# Interface replacements in a minibinder against a Zixibacteria cofactor biosynthesis domain protein

Target sequence: MTIAVPLFGLRVSPRFDCAPDMMLVTVDGGEITSRQRFSMGQINSLARINWICQRGVDVVVCGGITRFSMRSLTNRGLQVFPWVTGDAEEIIEMFLSGRLRSGLVVEAGKRQRRWRCRGRRGNGPWVMD

Starting binder sequence: DFDEEELLKVMSKMMDDYFKFKKLPKSLKESIIKIIRKEMKNHKKNPEEYYEFFLKLMDEAVKISKQ

Computed backbone of the complex, before any changes:
Amino acid sequence: MTIAVPLFGLRVSPRFDCAPDMMLVTVDGGEITSRQRFSMGQINSLARINWICQRGVDVVVCGGITRFSMRSLTNRGLQVFPWVTGDAEEIIEMFLSGRLRSGLVVEAGKRQRRWRCRGRRGNGPWVMD
Amino acid sequence: DFDEEELLKVMSKMMDDYFKFKKLPKSLKESIIKIIRKEMKNHKKNPEEYYEFFLKLMDEAVKISKQ
Repeated sequence: MTIAVPLFGLRVSPRFDCAPDMMLVTVDGGEITSRQRFSMGQINSLARINWICQRGVDVVVCGGITRFSMRSLTNRGLQVFPWVTGDAEEIIEMFLSGRLRSGLVVEAGKRQRRWRCRGRRGNGPWVMD
Repeated sequence: DFDEEELLKVMSKMMDDYFKFKKLPKSLKESIIKIIRKEMKNHKKNPEEYYEFFLKLMDEAVKISKQ
């Protein structure tokens, strides 16, 4: 399984469409087997989406994302966890432990109310958990 | 059904990162929070609709700052 995380520094990028970097995390048997960080340059949203799909990404964990980009990813079969903020490594750990939901995510060690999508791929309507 | 203050916390944390990235003045953040609070009082929305409204405000903030 391959997870794409748009980055700004060590944090999940506040916006998907203009993130300066992208981290690809490969997971096998619940263990991280590789982490690769790429500089994205100034590429448009469609080019960014194509770049992600060409690398066999299964899941995107990101911050703010437009409806267009969200639909483009989900229409290609990717699962998206949008509107996530915080330290990227801590958020990846939360994802792998099954604790990450779409919507509000706080720094490790803090609890906050969460929003989640109803649906297998996390792209349904948001609800308070 | 959702906690608007928690939603604002997420937006506020996102703005901190975004404003560093786009080099936006901190005073603009306070104005955007006031606009969002007013929208929350005046028009009931679901969280996705508030996030879309928030993204539009971010786009306007960048346009205004670059002139």

The target was the dinitrogenase iron-molybdenum cofactor biosynthesis domain-containing protein of candidate division Zixibacteria bacterium SM23_81. The site consisted mostly of loops and combined nonpolar target residues, including F8, P14 and W83, with the arginines R11, R15 and R67. The 67-residue binder met it mainly through helices 1 and 3. None of the binders was made or assayed, and all structures and binding effects were computed.

Each variant was built on the current lead, initially the starting binder, and compared with it. Replacements always refer to the binder.

## The acidic edge of helix 3 and the middle of helix 1

E49D shortened a helix 3 glutamate that had no steady contact with the target. The predicted change in binding was an increase, and the variant became the current lead. Binder D49 formed a salt bridge with target R67, while binder E52 gained packing against target T66 and R67. The shorter side chain probably held its negative charge in a better position for the arginine.

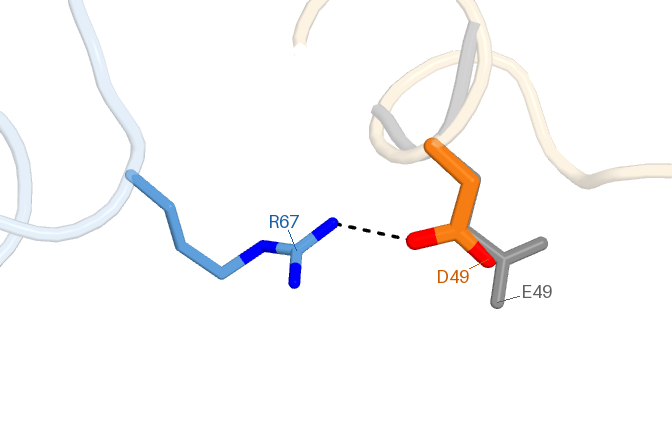
Binder replacement E49D near target R67, with the old binder laid onto the new pose (old side chain gray, new one orange, target residues blue). These views use one predicted model apiece and draw its polar contacts as dashes; the description keeps to bonds found in a majority of the models.

M14L/D17G altered two helix 1 residues. Binder M14 had rested against target P14, R15, G64 and W83, and binder D17 had touched target P14 and formed a salt bridge with target R11. The pair was predicted to strongly disfavor complex formation and was dropped. No bound arrangement could be modelled with confidence. Loss of the salt bridge, glycine's tendency to weaken helices and leucine's different shape could each have contributed.

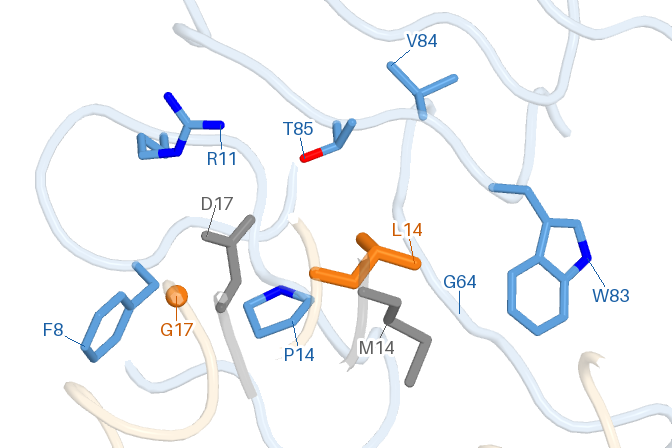
M14L/D17G with target F8, R11, P14, G64, W83, V84 and T85.

E52D shortened a glutamate that lay against target T66 and R67 and hydrogen-bonded to the R67 backbone. Engineered into the current lead, it tightened predicted binding and was kept. Binder D52 formed a salt bridge with target R67 in place of the backbone bond. Elsewhere, binder Y18 gained a hydrogen bond to target R15, and binder M14 lost contact with target W83. A second short acidic side chain appeared to suit the positive charge of R67.

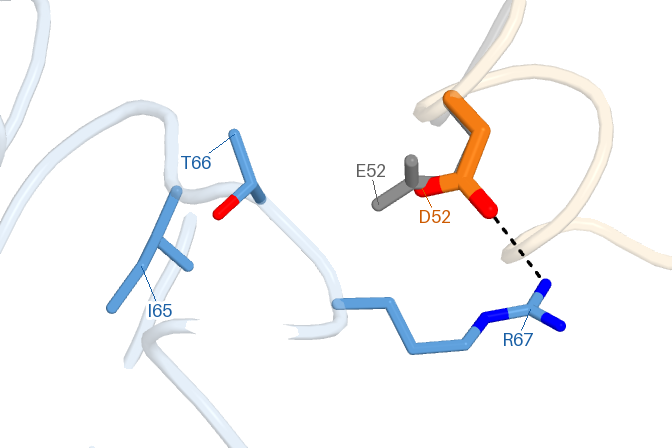
E52D with target I65, T66 and R67.

## The N-terminal loop and the central contacts

F2R replaced a loop phenylalanine that made no lasting target contact. Predicted affinity worsened, and the current lead stood. Binder R2 found no steady partner either. Binder M14 regained target W83, but binder Y18 lost its hydrogen bond and binder K13 came close to the like-charged target R11. Added positive charge may have been unwelcome near an arginine-rich site, although no direct contact showed this.

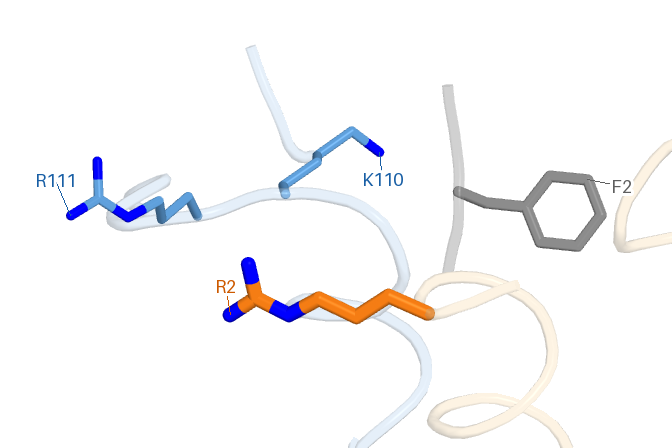
F2R with target K110 and R111, the old binder laid onto the new pose.

F2Y/D3S/K22Y/L55I combined three peripheral replacements with a central one. Binder F2 and D3 had no stable contacts and K22 only grazed target C18, whereas binder L55 sat against target R15, I65, T66 and W83. The computed change in binding was a large decrease, and the set was discarded. The binder shifted, with its I55 touching target R15 and G64, its Y2 reaching target S102 and its F21 leaving target C18. Isoleucine branches closer to the backbone than leucine and may have fitted poorly, but its effect was not isolated.

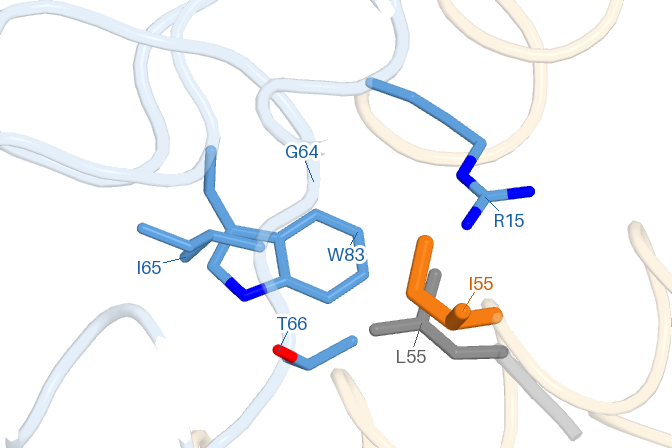
L55I with target R15, G64, I65, T66 and W83.

M14I/Y51F changed a methionine lying against target P14 and R15 and a tyrosine lying against target W83. In the prediction, it left complex formation about unaffected, so the current lead was retained. Binder I14 contacted target P14, G63 and W83, and binder F51 stayed on W83, suggesting that this contact needed no hydroxyl. Binder P47 and M58 gained packing while Y18 lost its hydrogen bond, so gains and losses may have balanced.

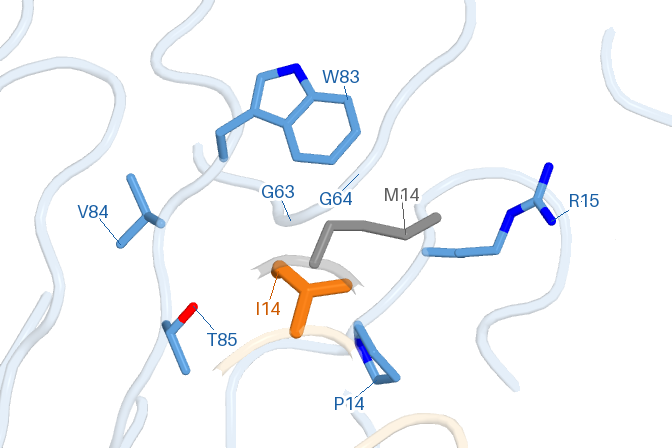
M14I with nearby target residues, including P14, R15, G63 and W83.

F21I removed a helix 1 aromatic ring that touched target F8, C18 and P20. Introduced into the current lead, it loosened modelled binding and was not kept. Binder I21 contacted target F8 and P14 and no longer reached C18 or P20. A short, branched side chain probably covered this nonpolar patch less well.

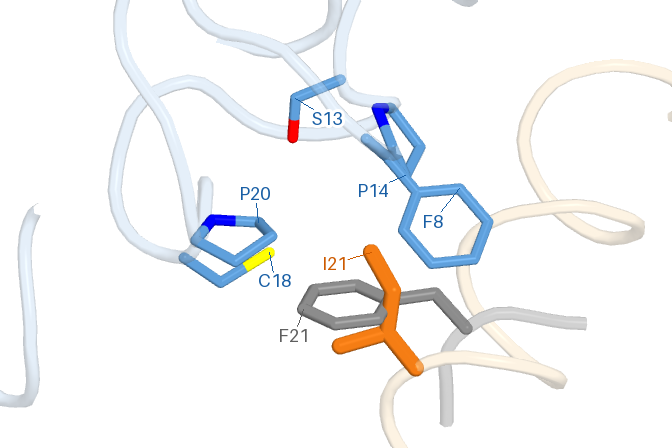
F21I with target F8, S13, P14, C18 and P20.

Y18F/Y51F removed two hydroxyl groups. Binder Y18 had packed against target P14 and R15 and hydrogen-bonded to the latter, while binder Y51 had touched target W83. Predicted affinity worsened sharply, and the variant was rejected. Both rings kept their packing partners, but the hydrogen bond was gone. Binder V10 left target W83, and binder M14 moved from target R15 to G63 and W83. These modest changes did not clearly account for so large a loss.

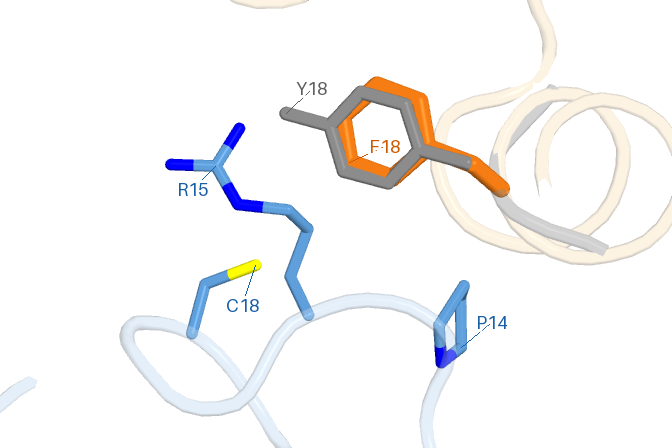
Y18F with target P14, R15 and C18.

M58Q placed an amide where a helix 3 methionine had only brushed target R15. The predicted change in binding was a decrease, so methionine stayed. Binder Q58 and the backbone of binder L55 both hydrogen-bonded to target R15, but binder M14 lost its packing there and Y18 lost its hydrogen bond. The new polar contacts may not have repaid the cost of stripping water from the amide and rearranging the arginine's surroundings.

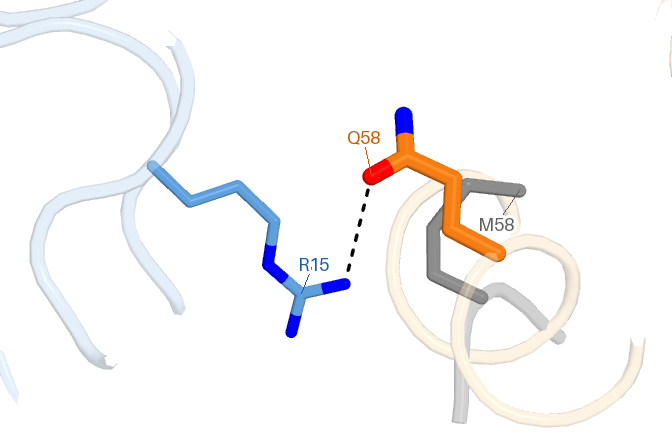
M58Q beside target R15.

## Helix 1 and the adjoining face of helix 3

V10I/K13A enlarged a valine that touched target W83 and trimmed a lysine that lay against target T85 and V105. The pair was predicted to favor complex formation and became the current lead. Binder I10 reached target G103 as well as W83, binder A13 kept both of the lysine's partners, and binder E48 gained contact with target R67. Extra nonpolar packing and reduced positive charge were both plausible causes, and the variant did not separate them.

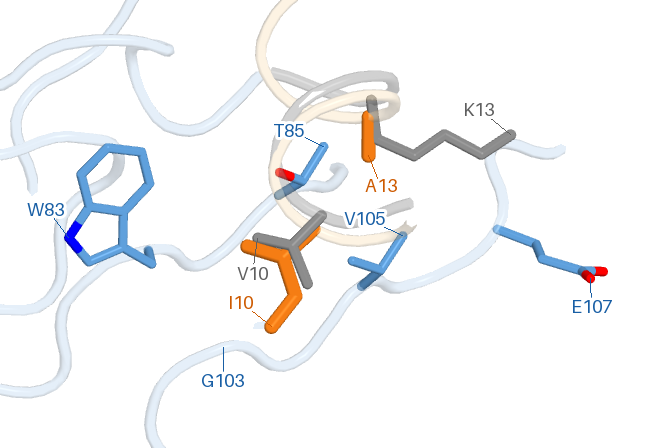
V10I/K13A with target W83, T85, G103, V105 and E107.

I10H/F54V changed two binder residues that rested on target W83, the first also touching target G103. Built into the current lead, it weakened predicted binding and was set aside. Binder H10 kept only target G103, while binder V54 still touched target W83. Binder A13 lost target T85, and binder Y18 lost its hydrogen bond. A more polar residue and a smaller one probably made a poorer surround for the tryptophan, though either could have dominated.

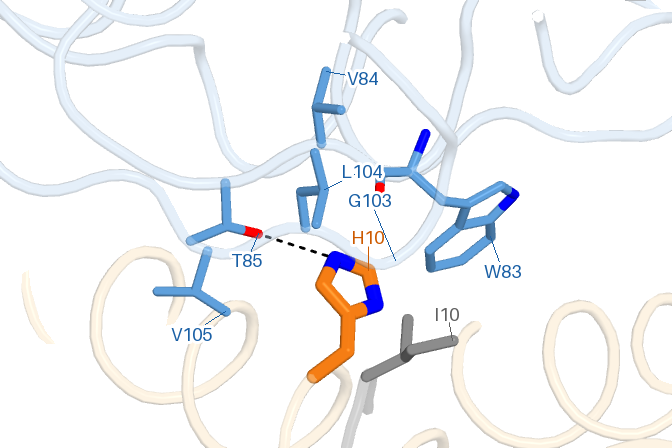
I10H with target W83, V84, T85, G103, L104 and V105.

K20E reversed the charge of a helix 1 lysine with no persistent target contact. Computed affinity worsened, and the lysine was retained. Binder E20 likewise had no steady partner, and binder E48 lost its packing against target R67. The contacts offered no clear explanation.

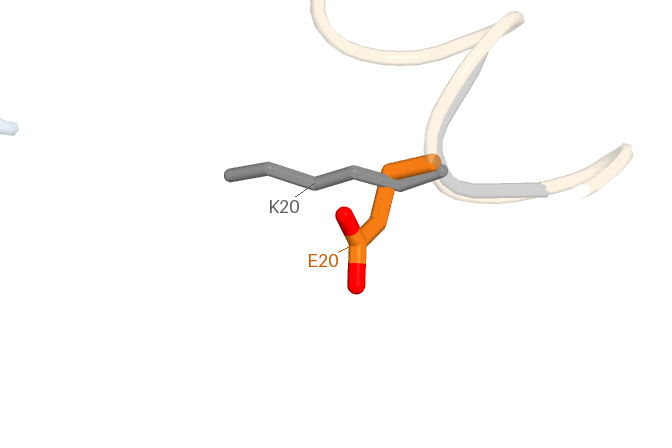
K20E, with no target residue close enough to be drawn.

I10L/L55V reshaped the isoleucine against target W83 and G103 and shortened the leucine against target R15, I65, T66 and W83. The modelled change in binding was a large decrease, and neither replacement was carried forward. The binder shifted, leaving its L10 on target W115 and its V55 on target T66 alone, while its M14 lost target P14 and R15. The resemblance to the earlier variant containing L55I suggested that leucine at binder position 55 helped seat the helices, although both variants carried other replacements.

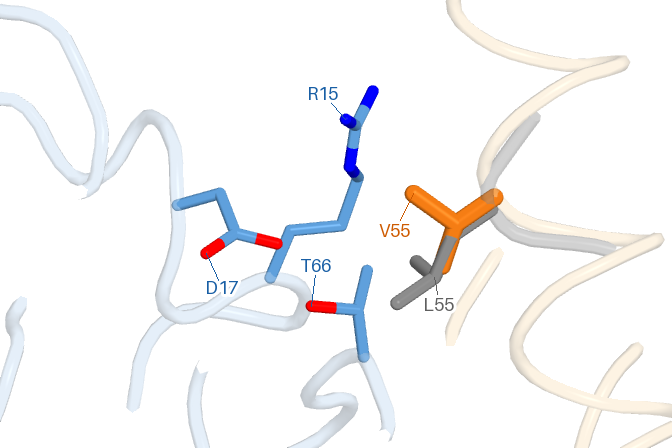
L55V with target R15, D17 and T66, the old binder laid onto the new pose.

M14I/F21M/P47D/Y51F spanned both helices. Binder M14 had touched target P14 and R15, binder F21 target F8, C18 and P20, and binder Y51 target W83; binder P47 had no steady partner. The combination was predicted to favor complex formation and became the current lead. Binder I14 contacted target P14, G63 and W83, binder M21 met target F8 and P14, and binder F51 stayed on target W83. Binder D47 made no stable contact, while binder K9 gained target V105.

Because M14I/Y51F had been neutral in an earlier lead, the gain may have involved the flexible methionine, the added negative charge or the changed background. Binder M21 had the same partners as the unfavorable I21, so those contacts alone did not explain it.

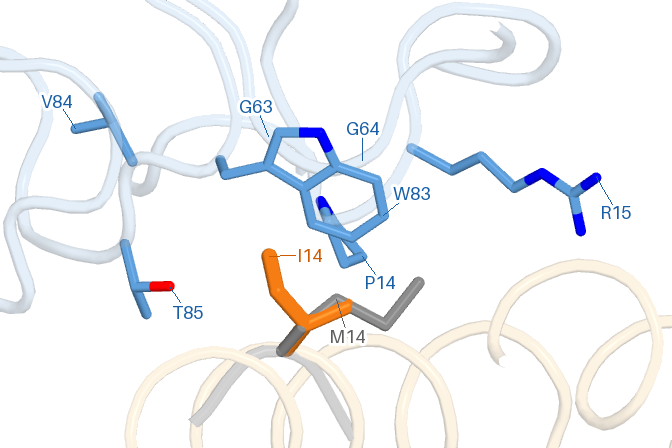
M14I within the combined variant, with target residues including P14, R15, G63 and W83.

Y18F, now alone, removed the hydroxyl from the tyrosine that lay against target P14 and R15 and hydrogen-bonded to R15. Engineered into the current lead, it roughly preserved predicted binding and was not adopted. Binder F18 kept both packing partners without the hydrogen bond, so the ring appeared to matter more than the hydroxyl. Since this lead already carried F51, the earlier large loss with Y18F/Y51F probably depended on the surrounding sequence.

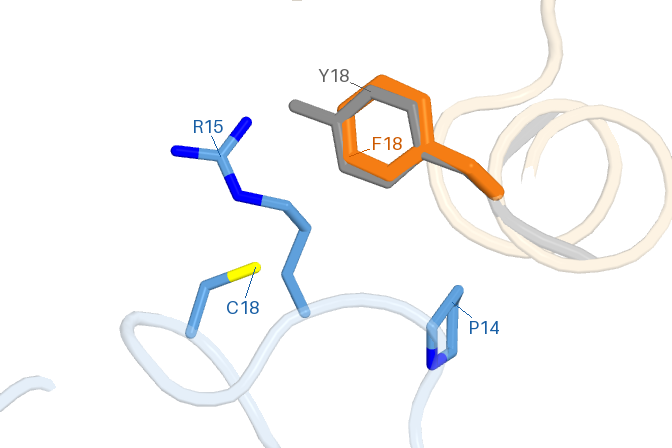
Y18F alone, with target P14, R15 and C18.

K20E was repeated in the current lead, where the lysine lightly touched target F8. Predicted affinity was about maintained, and the lead was unchanged. Binder E20 packed against target F8. That contact may have offset whatever penalty the replacement had carried earlier.

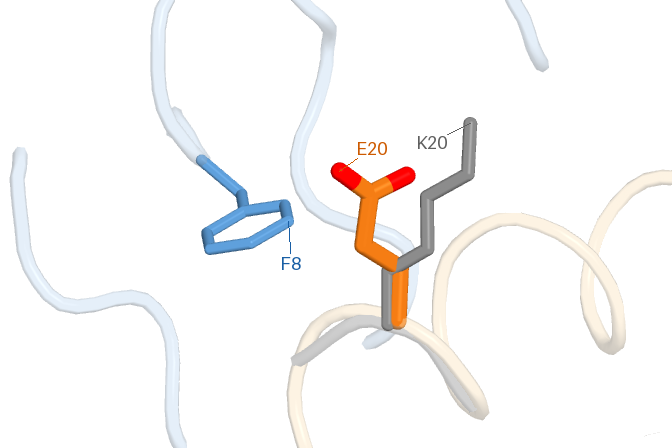
K20E beside target F8.

## The final interface

The best design carried V10I/K13A/M14I/F21M/P47D/E49D/Y51F/E52D. It was predicted to bind far better than the starting binder, and its interface was modelled with confidence.

Final binder sequence: DFDEEELLKIMSAIMDDYFKMKKLPKSLKESIIKIIRKEMKNHKKNDEDYFDFFLKLMDEAVKISKQ

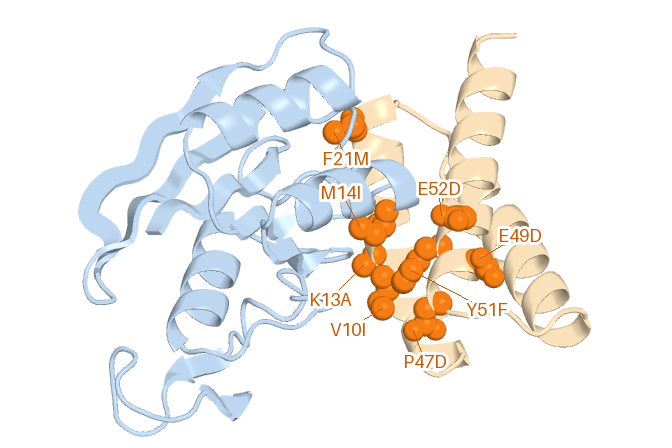
The whole final complex, with the target pale blue, the binder pale orange and side chains that differ from the start as orange spheres.

The predictions favored a nonpolar center bordered by acidic side chains. Aspartates at binder positions 49 and 52 paired with target R67, and each was preferred to glutamate when tested alone. Binder D17 and D59 formed salt bridges with target R11 and R15, respectively, although D59 was never varied. In the center, binder I10, I14, F51, F54 and L55 gathered around target W83, with L55 also reaching target R15, I65 and T66. Binder position 18 was served by an aromatic ring against target P14 and R15, position 21 by phenylalanine or, in combination, methionine against target F8, and position 13 by a side chain as small as alanine.

The predictions disfavored arginine at binder position 2, isoleucine at 21 and glutamine at 58. They also disfavored combinations that placed isoleucine or valine at 55, glycine at 17, or histidine at 10 with valine at 54. An added hydrogen bond or negative charge did not by itself ensure better predicted binding, and the same replacement could fare differently once its neighbors had changed.